# An antibody Fv against metallo-beta-lactamase domain-containing protein 1

The starting design is an antibody Fv with no reliably predicted position on its target, metallo-beta-lactamase domain-containing protein 1. All structures and binding outcomes here are computed, not measured.

Target sequence, possibly a single domain: MAEVKVLIEGVHEEKGNKKLKASSTITLIKSDKNIIVDTGSFSDGQKIIDALAKDYLKPEDIDIVVLTHLHIDHTRNTNIFSNAVLYVKHSNSGAKWNISDTTVEAAEFDNLQIAKDVKTILTPGHFPFHISVVVNTQKGVVVIAGDAISKKDALGNIPRFQWNNEEYLRSQKKILDIADYIIPGHGKMFKVEK

Starting design: VH: QVQLVQSGAEVKKPGASVKVSCKASGYTSTSIADHWVRQAPGQGLEWMGEILGDGGKTNYNEKFKSRVTMTRDTSTSTVYMELSSLRSEDTAVYYCARYDYNDYSELWGQGTTVTVSS VL: DIQMTQSPSSLSASVGDRVTITCRASQGIYGFLAWYQQKPGKAPKLLIYSASNLQTGVPSRFSGSGSGTDFTFTISSLQPEDIATYYCQQSLKPPYTFGQGTKLEIK

Backbone model:
Amino acid sequence: MAEVKVLIEGVHEEKGNKKLKASSTITLIKSDKNIIVDTGSFSDGQKIIDALAKDYLKPEDIDIVVLTHLHIDHTRNTNIFSNAVLYVKHSNSGAKWNISDTTVEAAEFDNLQIAKDVKTILTPGHFPFHISVVVNTQKGVVVIAGDAISKKDALGNIPRFQWNNEEYLRSQKKILDIADYIIPGHGKMFKVEK
Amino acid sequence: QVQLVQSGAEVKKPGASVKVSCKASGYTSTSIADHWVRQAPGQGLEWMGEILGDGGKTNYNEKFKSRVTMTRDTSTSTVYMELSSLRSEDTAVYYCARYDYNDYSELWGQGTTVTVSS
Amino acid sequence: DIQMTQSPSSLSASVGDRVTITCRASQGIYGFLAWYQQKPGKAPKLLIYSASNLQTGVPSRFSGSGSGTDFTFTISSLQPEDIATYYCQQSLKPPYTFGQGTKLEIK
Repeated sequence: MAEVKVLIEGVHEEKGNKKLKASSTITLIKSDKNIIVDTGSFSDGQKIIDALAKDYLKPEDIDIVVLTHLHIDHTRNTNIFSNAVLYVKHSNSGAKWNISDTTVEAAEFDNLQIAKDVKTILTPGHFPFHISVVVNTQKGVVVIAGDAISKKDALGNIPRFQWNNEEYLRSQKKILDIADYIIPGHGKMFKVEK
Repeated sequence: QVQLVQSGAEVKKPGASVKVSCKASGYTSTSIADHWVRQAPGQGLEWMGEILGDGGKTNYNEKFKSRVTMTRDTSTSTVYMELSSLRSEDTAVYYCARYDYNDYSELWGQGTTVTVSS
Repeated sequence: DIQMTQSPSSLSASVGDRVTITCRASQGIYGFLAWYQQKPGKAPKLLIYSASNLQTGVPSRFSGSGSGTDFTFTISSLQPEDIATYYCQQSLKPPYTFGQGTKLEIK
């Protein structure tokens, strides 16, 4: 069974004076591979390194980086994972990027197994090319939702700025159907009430 | 401007089938869901099922699943609900409703009265 | 199936009164709830989606709140044209069930 750990809890907060603090939740998955899901905002690089060190890992020990989508606050520290393959859907086709040499090949992320007990699913709506990560753990199924579910209070509610409201709500229902726990795009893991 | 216009009232005997049409005029969006809801005399609303987008996937209320069929003819902008093996308790007003995900609008047809009597 | 229970089943109020209708789901539905108005002989009309979002063209005296299992629909100042039956509907899981309705009358 895979293990899942929130390394850095994301934020999305008004800071007054028309400022917004935004950074994604950053999640480590351990299975037959070490996987990072989302890489946070500009200033999170050292925080990621320090958090990994508590698990006796360096950025070079990460095999796969998954980006849920391409908003800036989810993507800014991808390059520190020099030995990883980046999994991202940036068009109708997905891509796997070798970070060290910037080579790329096409990939399809609809129910793609990426490691033991770990797969990707398509969760469009917030962003047209959005994916989530499904992890089978001893405690149940954990879904790393990205901004398909930005926080617990977003379930069943539509913020002003979604790419497609229908797909947004359908993606939330898809995640709720399978998850025992959700790691939101900007917050703590929470349990799905059944 | 945009309207859902349903077919006229029907009187049927038990065991027959009824097919109600719902035509969308002045509408061209494909990001839609069409629902069917019925209301027996003096009763509340009962969701029967839906037919989604241009792919035509259906989800039926299990209560009707063995007897209901929903289809869409995109060339005429018409959706259909067929209910077979009619019983007296199927006497109701049948509504179609269209939800447009692009602008969160929802339109309802005028309703079609179906009376099932021996 | 998720059962939706409305309270009260009917009420009478005066023009200008604040009116509150509640809806309880038999299990958690997060914010997947809508409120409808139905006038006699007419099709239902969507007023509120996603528990609290006011549909375009609906007067601001209408509002909704709640999450999980307990939801509230409010008319801040009742108007004569608000005579209708009101329904909640959950949209989390098929069948997308309605509440039994609340008939609202003016004294």

Numbering runs sequentially along each chain, not by an antibody scheme. Binder residues are marked heavy or light, and the rest belong to the target. Each step makes one substitution in the baseline, the best design so far.

## The light-chain loops L1 and L2

Step 1 is light S52->D, at a CDR-L2 serine with no assignable partner. The variant is predicted to perform worse than the baseline and is dropped. Its placement stays uncertain, so contacts cannot explain the cost of the acid.

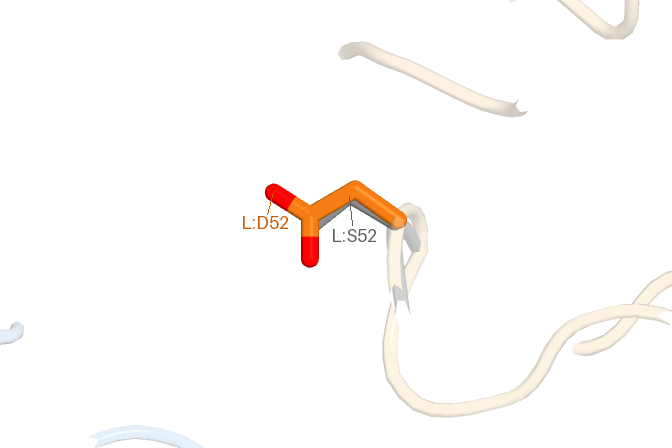
Light S52->D, with the old binder laid onto the new pose, the old side chain gray and the new orange; target residues, otherwise blue, are too distant to draw. Each close-up shows one of several predicted models, with close polar atoms joined by dashes; the description keeps to bonds found in a majority of the models.

Step 2, light S50->W, enlarges another serine without defined contacts. It renders the binder less potent in the model and is discarded. No dependable pose emerges to show why.

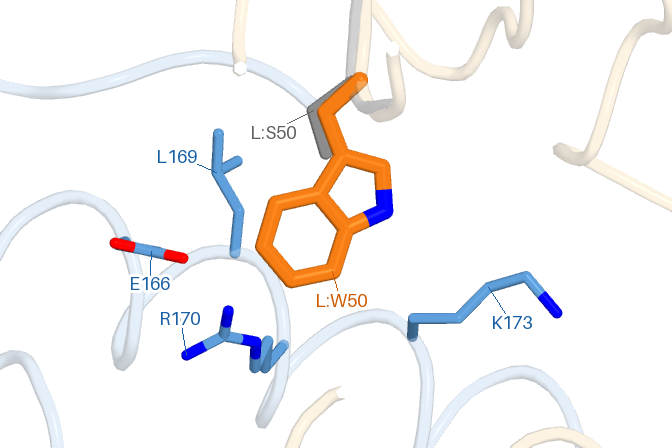
Light S50->W near target E166, L169, R170 and K173, with the old binder laid onto the new pose.

Step 3, light F32->T, replaces a CDR-L1 ring whose partners are likewise unknown. The computed result is a loss in affinity, and the starting design stands. The pose remains unresolved, though threonine may offer too little nonpolar surface.

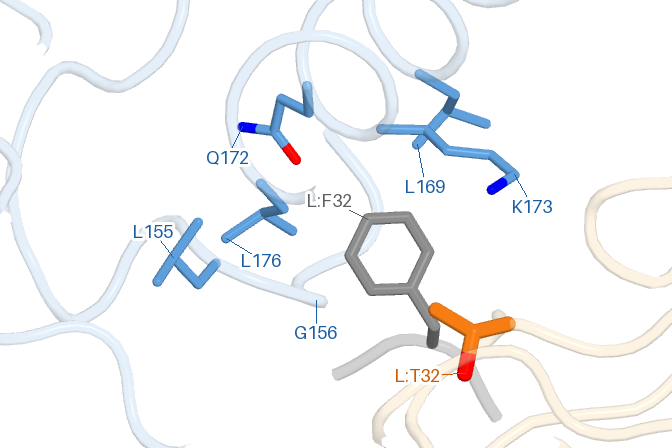
Light F32->T near target L155, G156, L169 and K173.

## Polar contacts of the heavy and light chains

Step 4 is heavy N102->R, at a CDR-H3 asparagine with no established contacts. Predicted binding is greatly improved, and the variant becomes the baseline. The Fv now takes a well-defined pose, with the backbone of heavy R102 hydrogen-bonded to N165 in a target helix. A backbone bond does not require arginine, so it hardly explains the gain. Attraction to nearby acidic residues such as E166 may contribute.

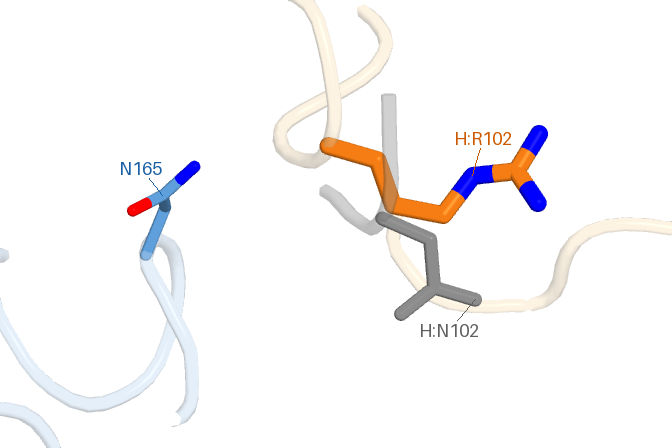
Heavy N102->R beside target N165.

Step 5, heavy S31->H, replaces a CDR-H1 serine that hydrogen-bonds to E166. The variant is expected to perform far worse than the baseline and is set aside. Histidine only grazes R170, and the pose shifts. Light Y49 gains contact with I158, but heavy Y101 and heavy Y104 lose their bonds to N165, and the former also leaves L169. The ring probably cannot fit where the small hydroxyl does.

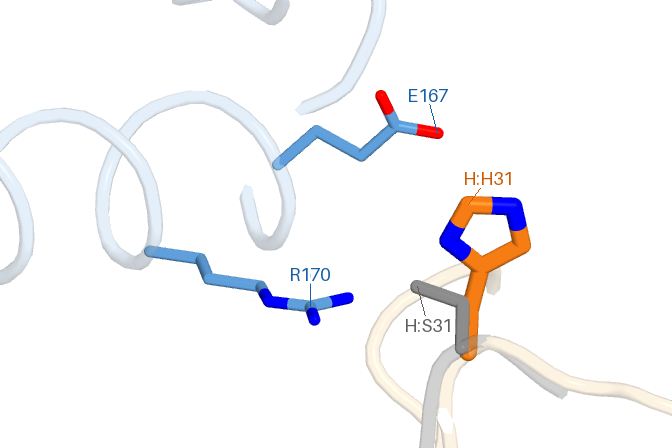
Heavy S31->H near target E167 and R170, with the old binder laid onto the new pose.

Step 6, light G31->N, adds a side chain to a CDR-L1 glycine whose backbone bonds to that of L155. This makes the binder more potent in the prediction and is carried forward. Asparagine keeps that bond, adds hydrogen bonds to the backbones of D153 and L155, and rests against G156 and N157. Its short amide seems well matched to the exposed peptide groups of this target loop.

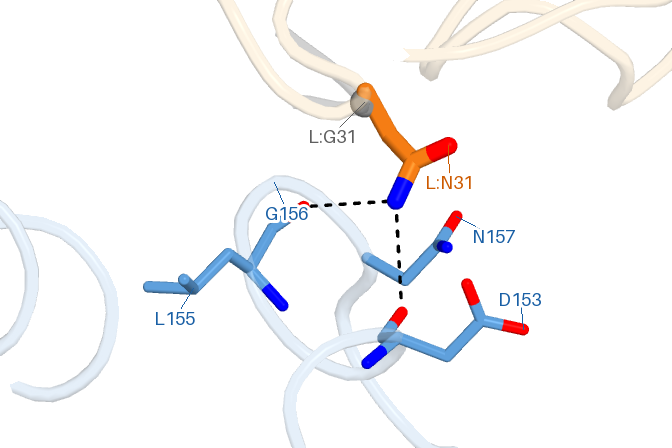
Light G31->N with target D153, L155, G156 and N157.

## Around target E166 and the neighboring loop

Step 7 is heavy Y101->S. This CDR-H3 tyrosine lies against E166 and L169 while its backbone bonds to N165. The model gives a large loss in affinity, so tyrosine stays. Serine's backbone bonds to N164 instead, in a shifted pose where heavy I32 and heavy Y99 meet E166 and heavy E50 forms a salt bridge with R170. Meanwhile heavy S31 loses E166, heavy Y104 loses I158 and light N31 loses D153. The ring appears to hold both chains in register.

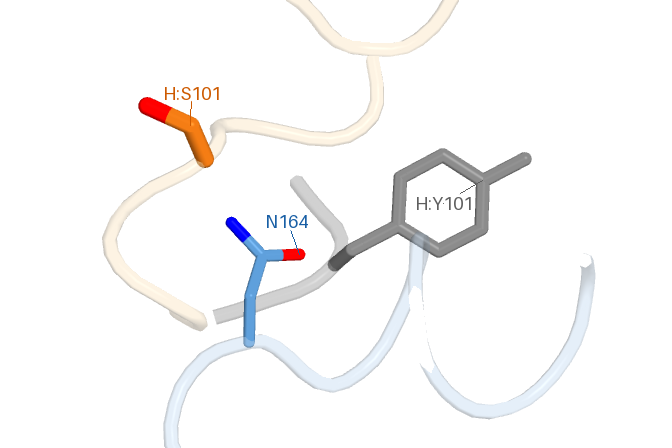
Heavy Y101->S beside target N164, with the old binder laid onto the new pose.

Step 8, heavy L52->V, shortens a CDR-H2 leucine that just reaches R170. Computed binding is much worsened, and leucine is retained. Valine makes only a glancing contact with E166. Such marginal contacts do not account for so large an effect.

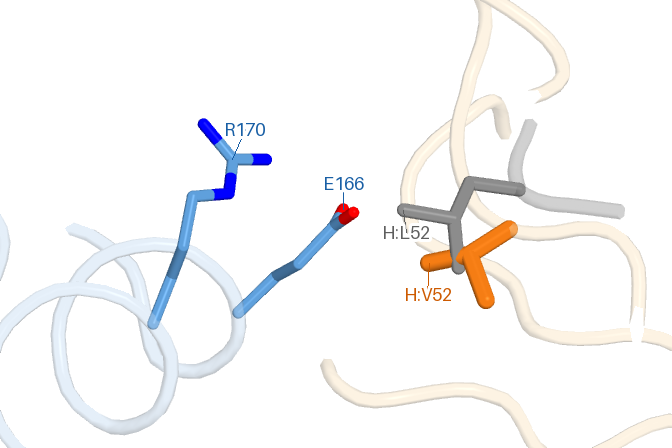
Heavy L52->V near target E166 and R170.

Step 9 is light S50->R. In the current pose, this serine hydrogen-bonds to the backbone of G156 and sits against N157. The variant is predicted to perform far worse than the baseline and is dropped. The complex loses its defined arrangement, plausibly because arginine is too long for so close an approach. The earlier tryptophan result also fits a preference for a small residue.

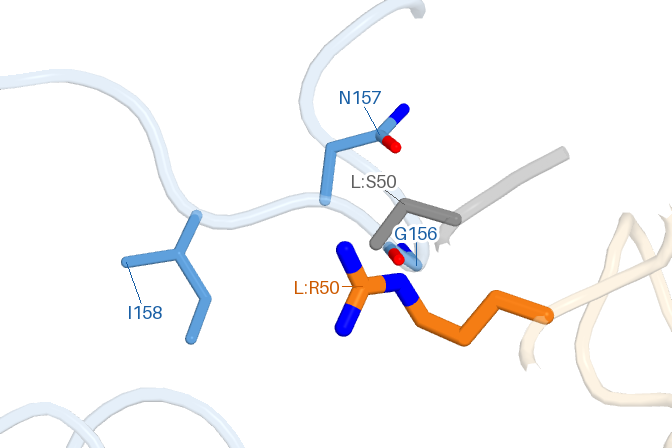
Light S50->R with target G156, N157 and I158.

Step 10, heavy S31->E, returns to the serine bonded to E166. It leaves the binder far less potent in the model and is not kept. No reliable pose remains. Repulsion between carboxylates is likely, although the histidine result suggests that size matters too.

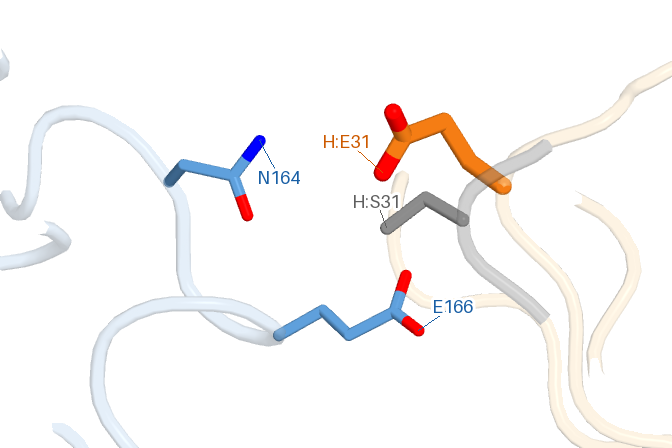
Heavy S31->E near target N164 and E166, with the variant laid onto the earlier design's pose.

## The heavy-chain loop H3

Step 11, heavy Y104->Q, replaces a ring resting on I158. The predicted result is a gain in affinity, making this the new baseline. Glutamine still lies against I158. The backbone bond from heavy R102 to N165, absent in the preceding baseline, returns, and light N53 gains a hydrogen bond to N157 as light N31 loses its packing there. A slimmer, flexible side chain may let the surrounding loops settle more favorably.

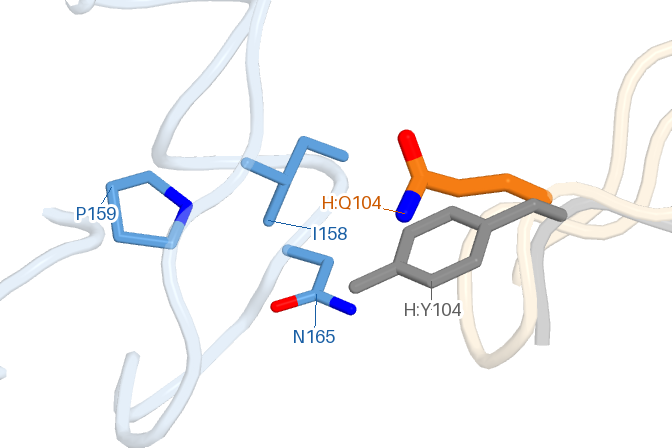
Heavy Y104->Q with target I158, P159 and N165.

Step 12, heavy Y101->D, puts an acid in place of the ring covering E166 and L169. Modelled binding worsens sharply, and the baseline is unchanged. Aspartate scarcely reaches N164, and the Fv shifts to gain the same contacts with E166 and R170 as in step 7. Heavy S31, heavy R102 and heavy Q104 lose E166, N165 and I158, respectively. Loss of the ring is the likely common cause, perhaps compounded by charge repulsion.

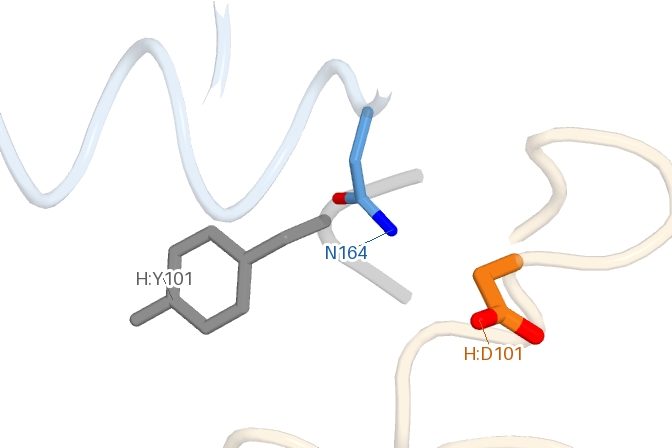
Heavy Y101->D beside target N164, with the old binder laid onto the new pose.

Step 13, heavy R102->L, replaces the arginine whose backbone bonds to N165. The variant is computed to perform worse than the baseline, so arginine remains. Leucine preserves the bond, which points to a separate side-chain contribution. Arginine's advantage over both asparagine and leucine is consistent with a role for positive charge, though no salt bridge is seen.

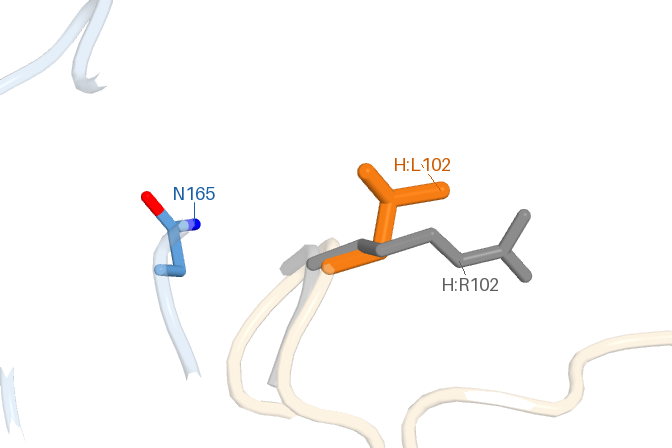
Heavy R102->L beside target N165.

## The surface around target L155, L169 and K173

Step 14, light F32->W, enlarges a ring nestled against L155, G156 and K173. This is predicted to render the binder far less potent and is discarded. The Fv can no longer be placed with confidence. Together with the threonine result, this suggests a space that suits a phenyl ring but cannot take an indole.

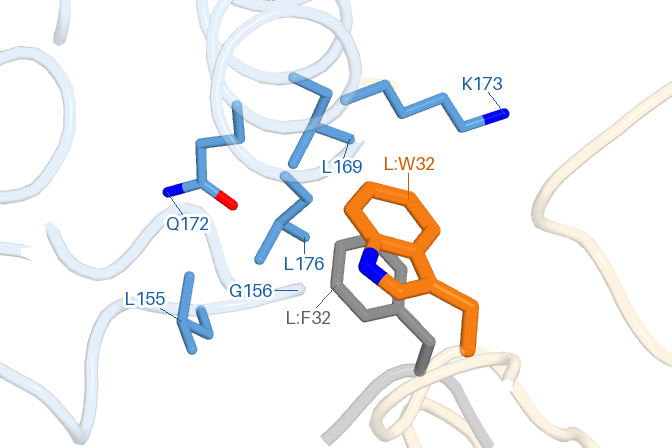
Light F32->W among target L155, G156, L169, Q172, K173 and L176.

Step 15, heavy Y101->L, gives an aliphatic side chain to the position contacting N165, E166 and L169. The calculation returns a large loss in affinity, and tyrosine is kept. Leucine merely brushes N164, and heavy S31 loses its bond to E166. Hydrophobicity alone seems insufficient: like serine and aspartate, leucine lacks tyrosine's reach and flat face.

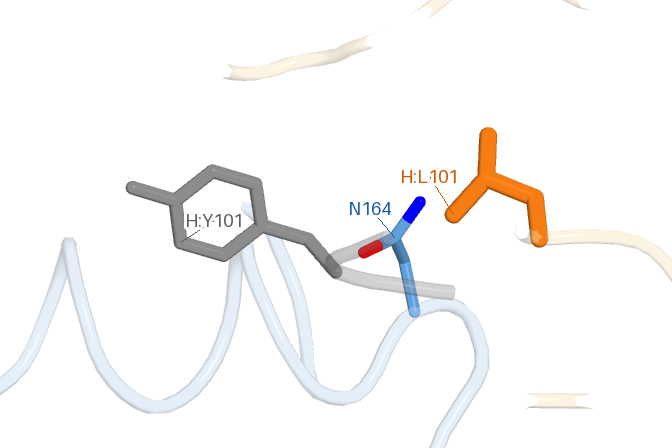
Heavy Y101->L beside target N164, with the old binder laid onto the new pose.

Step 16, light Y96->H, changes a CDR-L3 tyrosine that hydrogen-bonds to K173. Expected binding is greatly worsened, and the substitution is dropped. The pose becomes uncertain. The shorter histidine may be unable to place an acceptor within reach of the lysine.

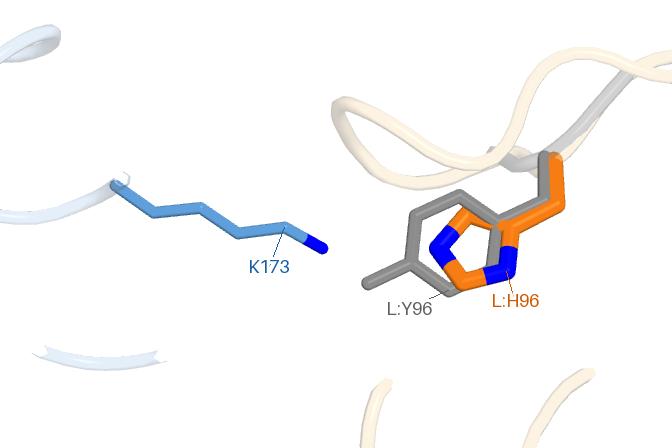
Light Y96->H near target K173, with the variant laid onto the earlier design's pose.

Step 17, light N31->W, replaces the asparagine that bonds to the backbones of D153 and L155 and touches G156. It makes the binder far less potent in the model, so asparagine stays. No trustworthy pose is found. Tryptophan probably crowds the loop while giving up the amide's hydrogen bonds.

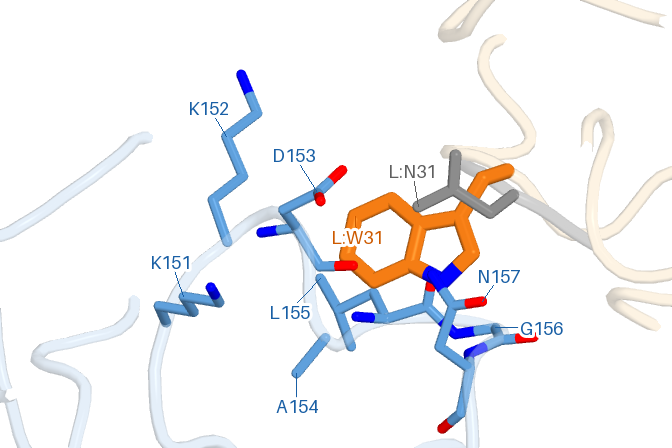
Light N31->W near target K151 through N157, with the variant laid onto the earlier design's pose.

## The interface as a whole

The best design is the step 11 baseline, heavy N102->R + light G31->N + heavy Y104->Q. It is predicted to bind far better than the start, with a confidently modelled interface.

Final design: VH: QVQLVQSGAEVKKPGASVKVSCKASGYTSTSIADHWVRQAPGQGLEWMGEILGDGGKTNYNEKFKSRVTMTRDTSTSTVYMELSSLRSEDTAVYYCARYDYRDQSELWGQGTTVTVSS VL: DIQMTQSPSSLSASVGDRVTITCRASQGIYNFLAWYQQKPGKAPKLLIYSASNLQTGVPSRFSGSGSGTDFTFTISSLQPEDIATYYCQQSLKPPYTFGQGTKLEIK

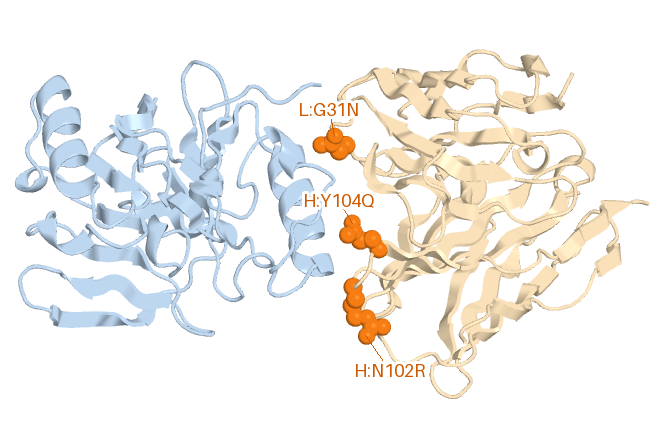
The final complex, with the target pale blue, the binder pale orange and the side chains that differ from the start as orange spheres.

Along the target helix, the predictions favor tyrosine at heavy 101 to cover E166 and L169, a small hydroxyl at heavy 31 for E166, and tyrosine at light 96 for K173. The backbones of light S91 and light L92 also bond to that lysine. Arginine is preferred at heavy 102, possibly for its charge, and glutamine over tyrosine at heavy 104.

Along the target loop, they favor compact polar side chains that bond to its backbone, asparagine at light 31 and serine at light 50, with phenylalanine packing at light 32. Light N53 bonds to N157, while light Y30 lies against L155 and L176 and bonds to the backbone of E193, though neither position is varied.

The predictions argue against bulk at the small polar sites, acids near E166, shortening heavy L52, and replacing the rings at heavy 101, light 32 or light 96. In the model, this target prefers closely fitted aromatic rings flanked by short hydrogen-bonding side chains.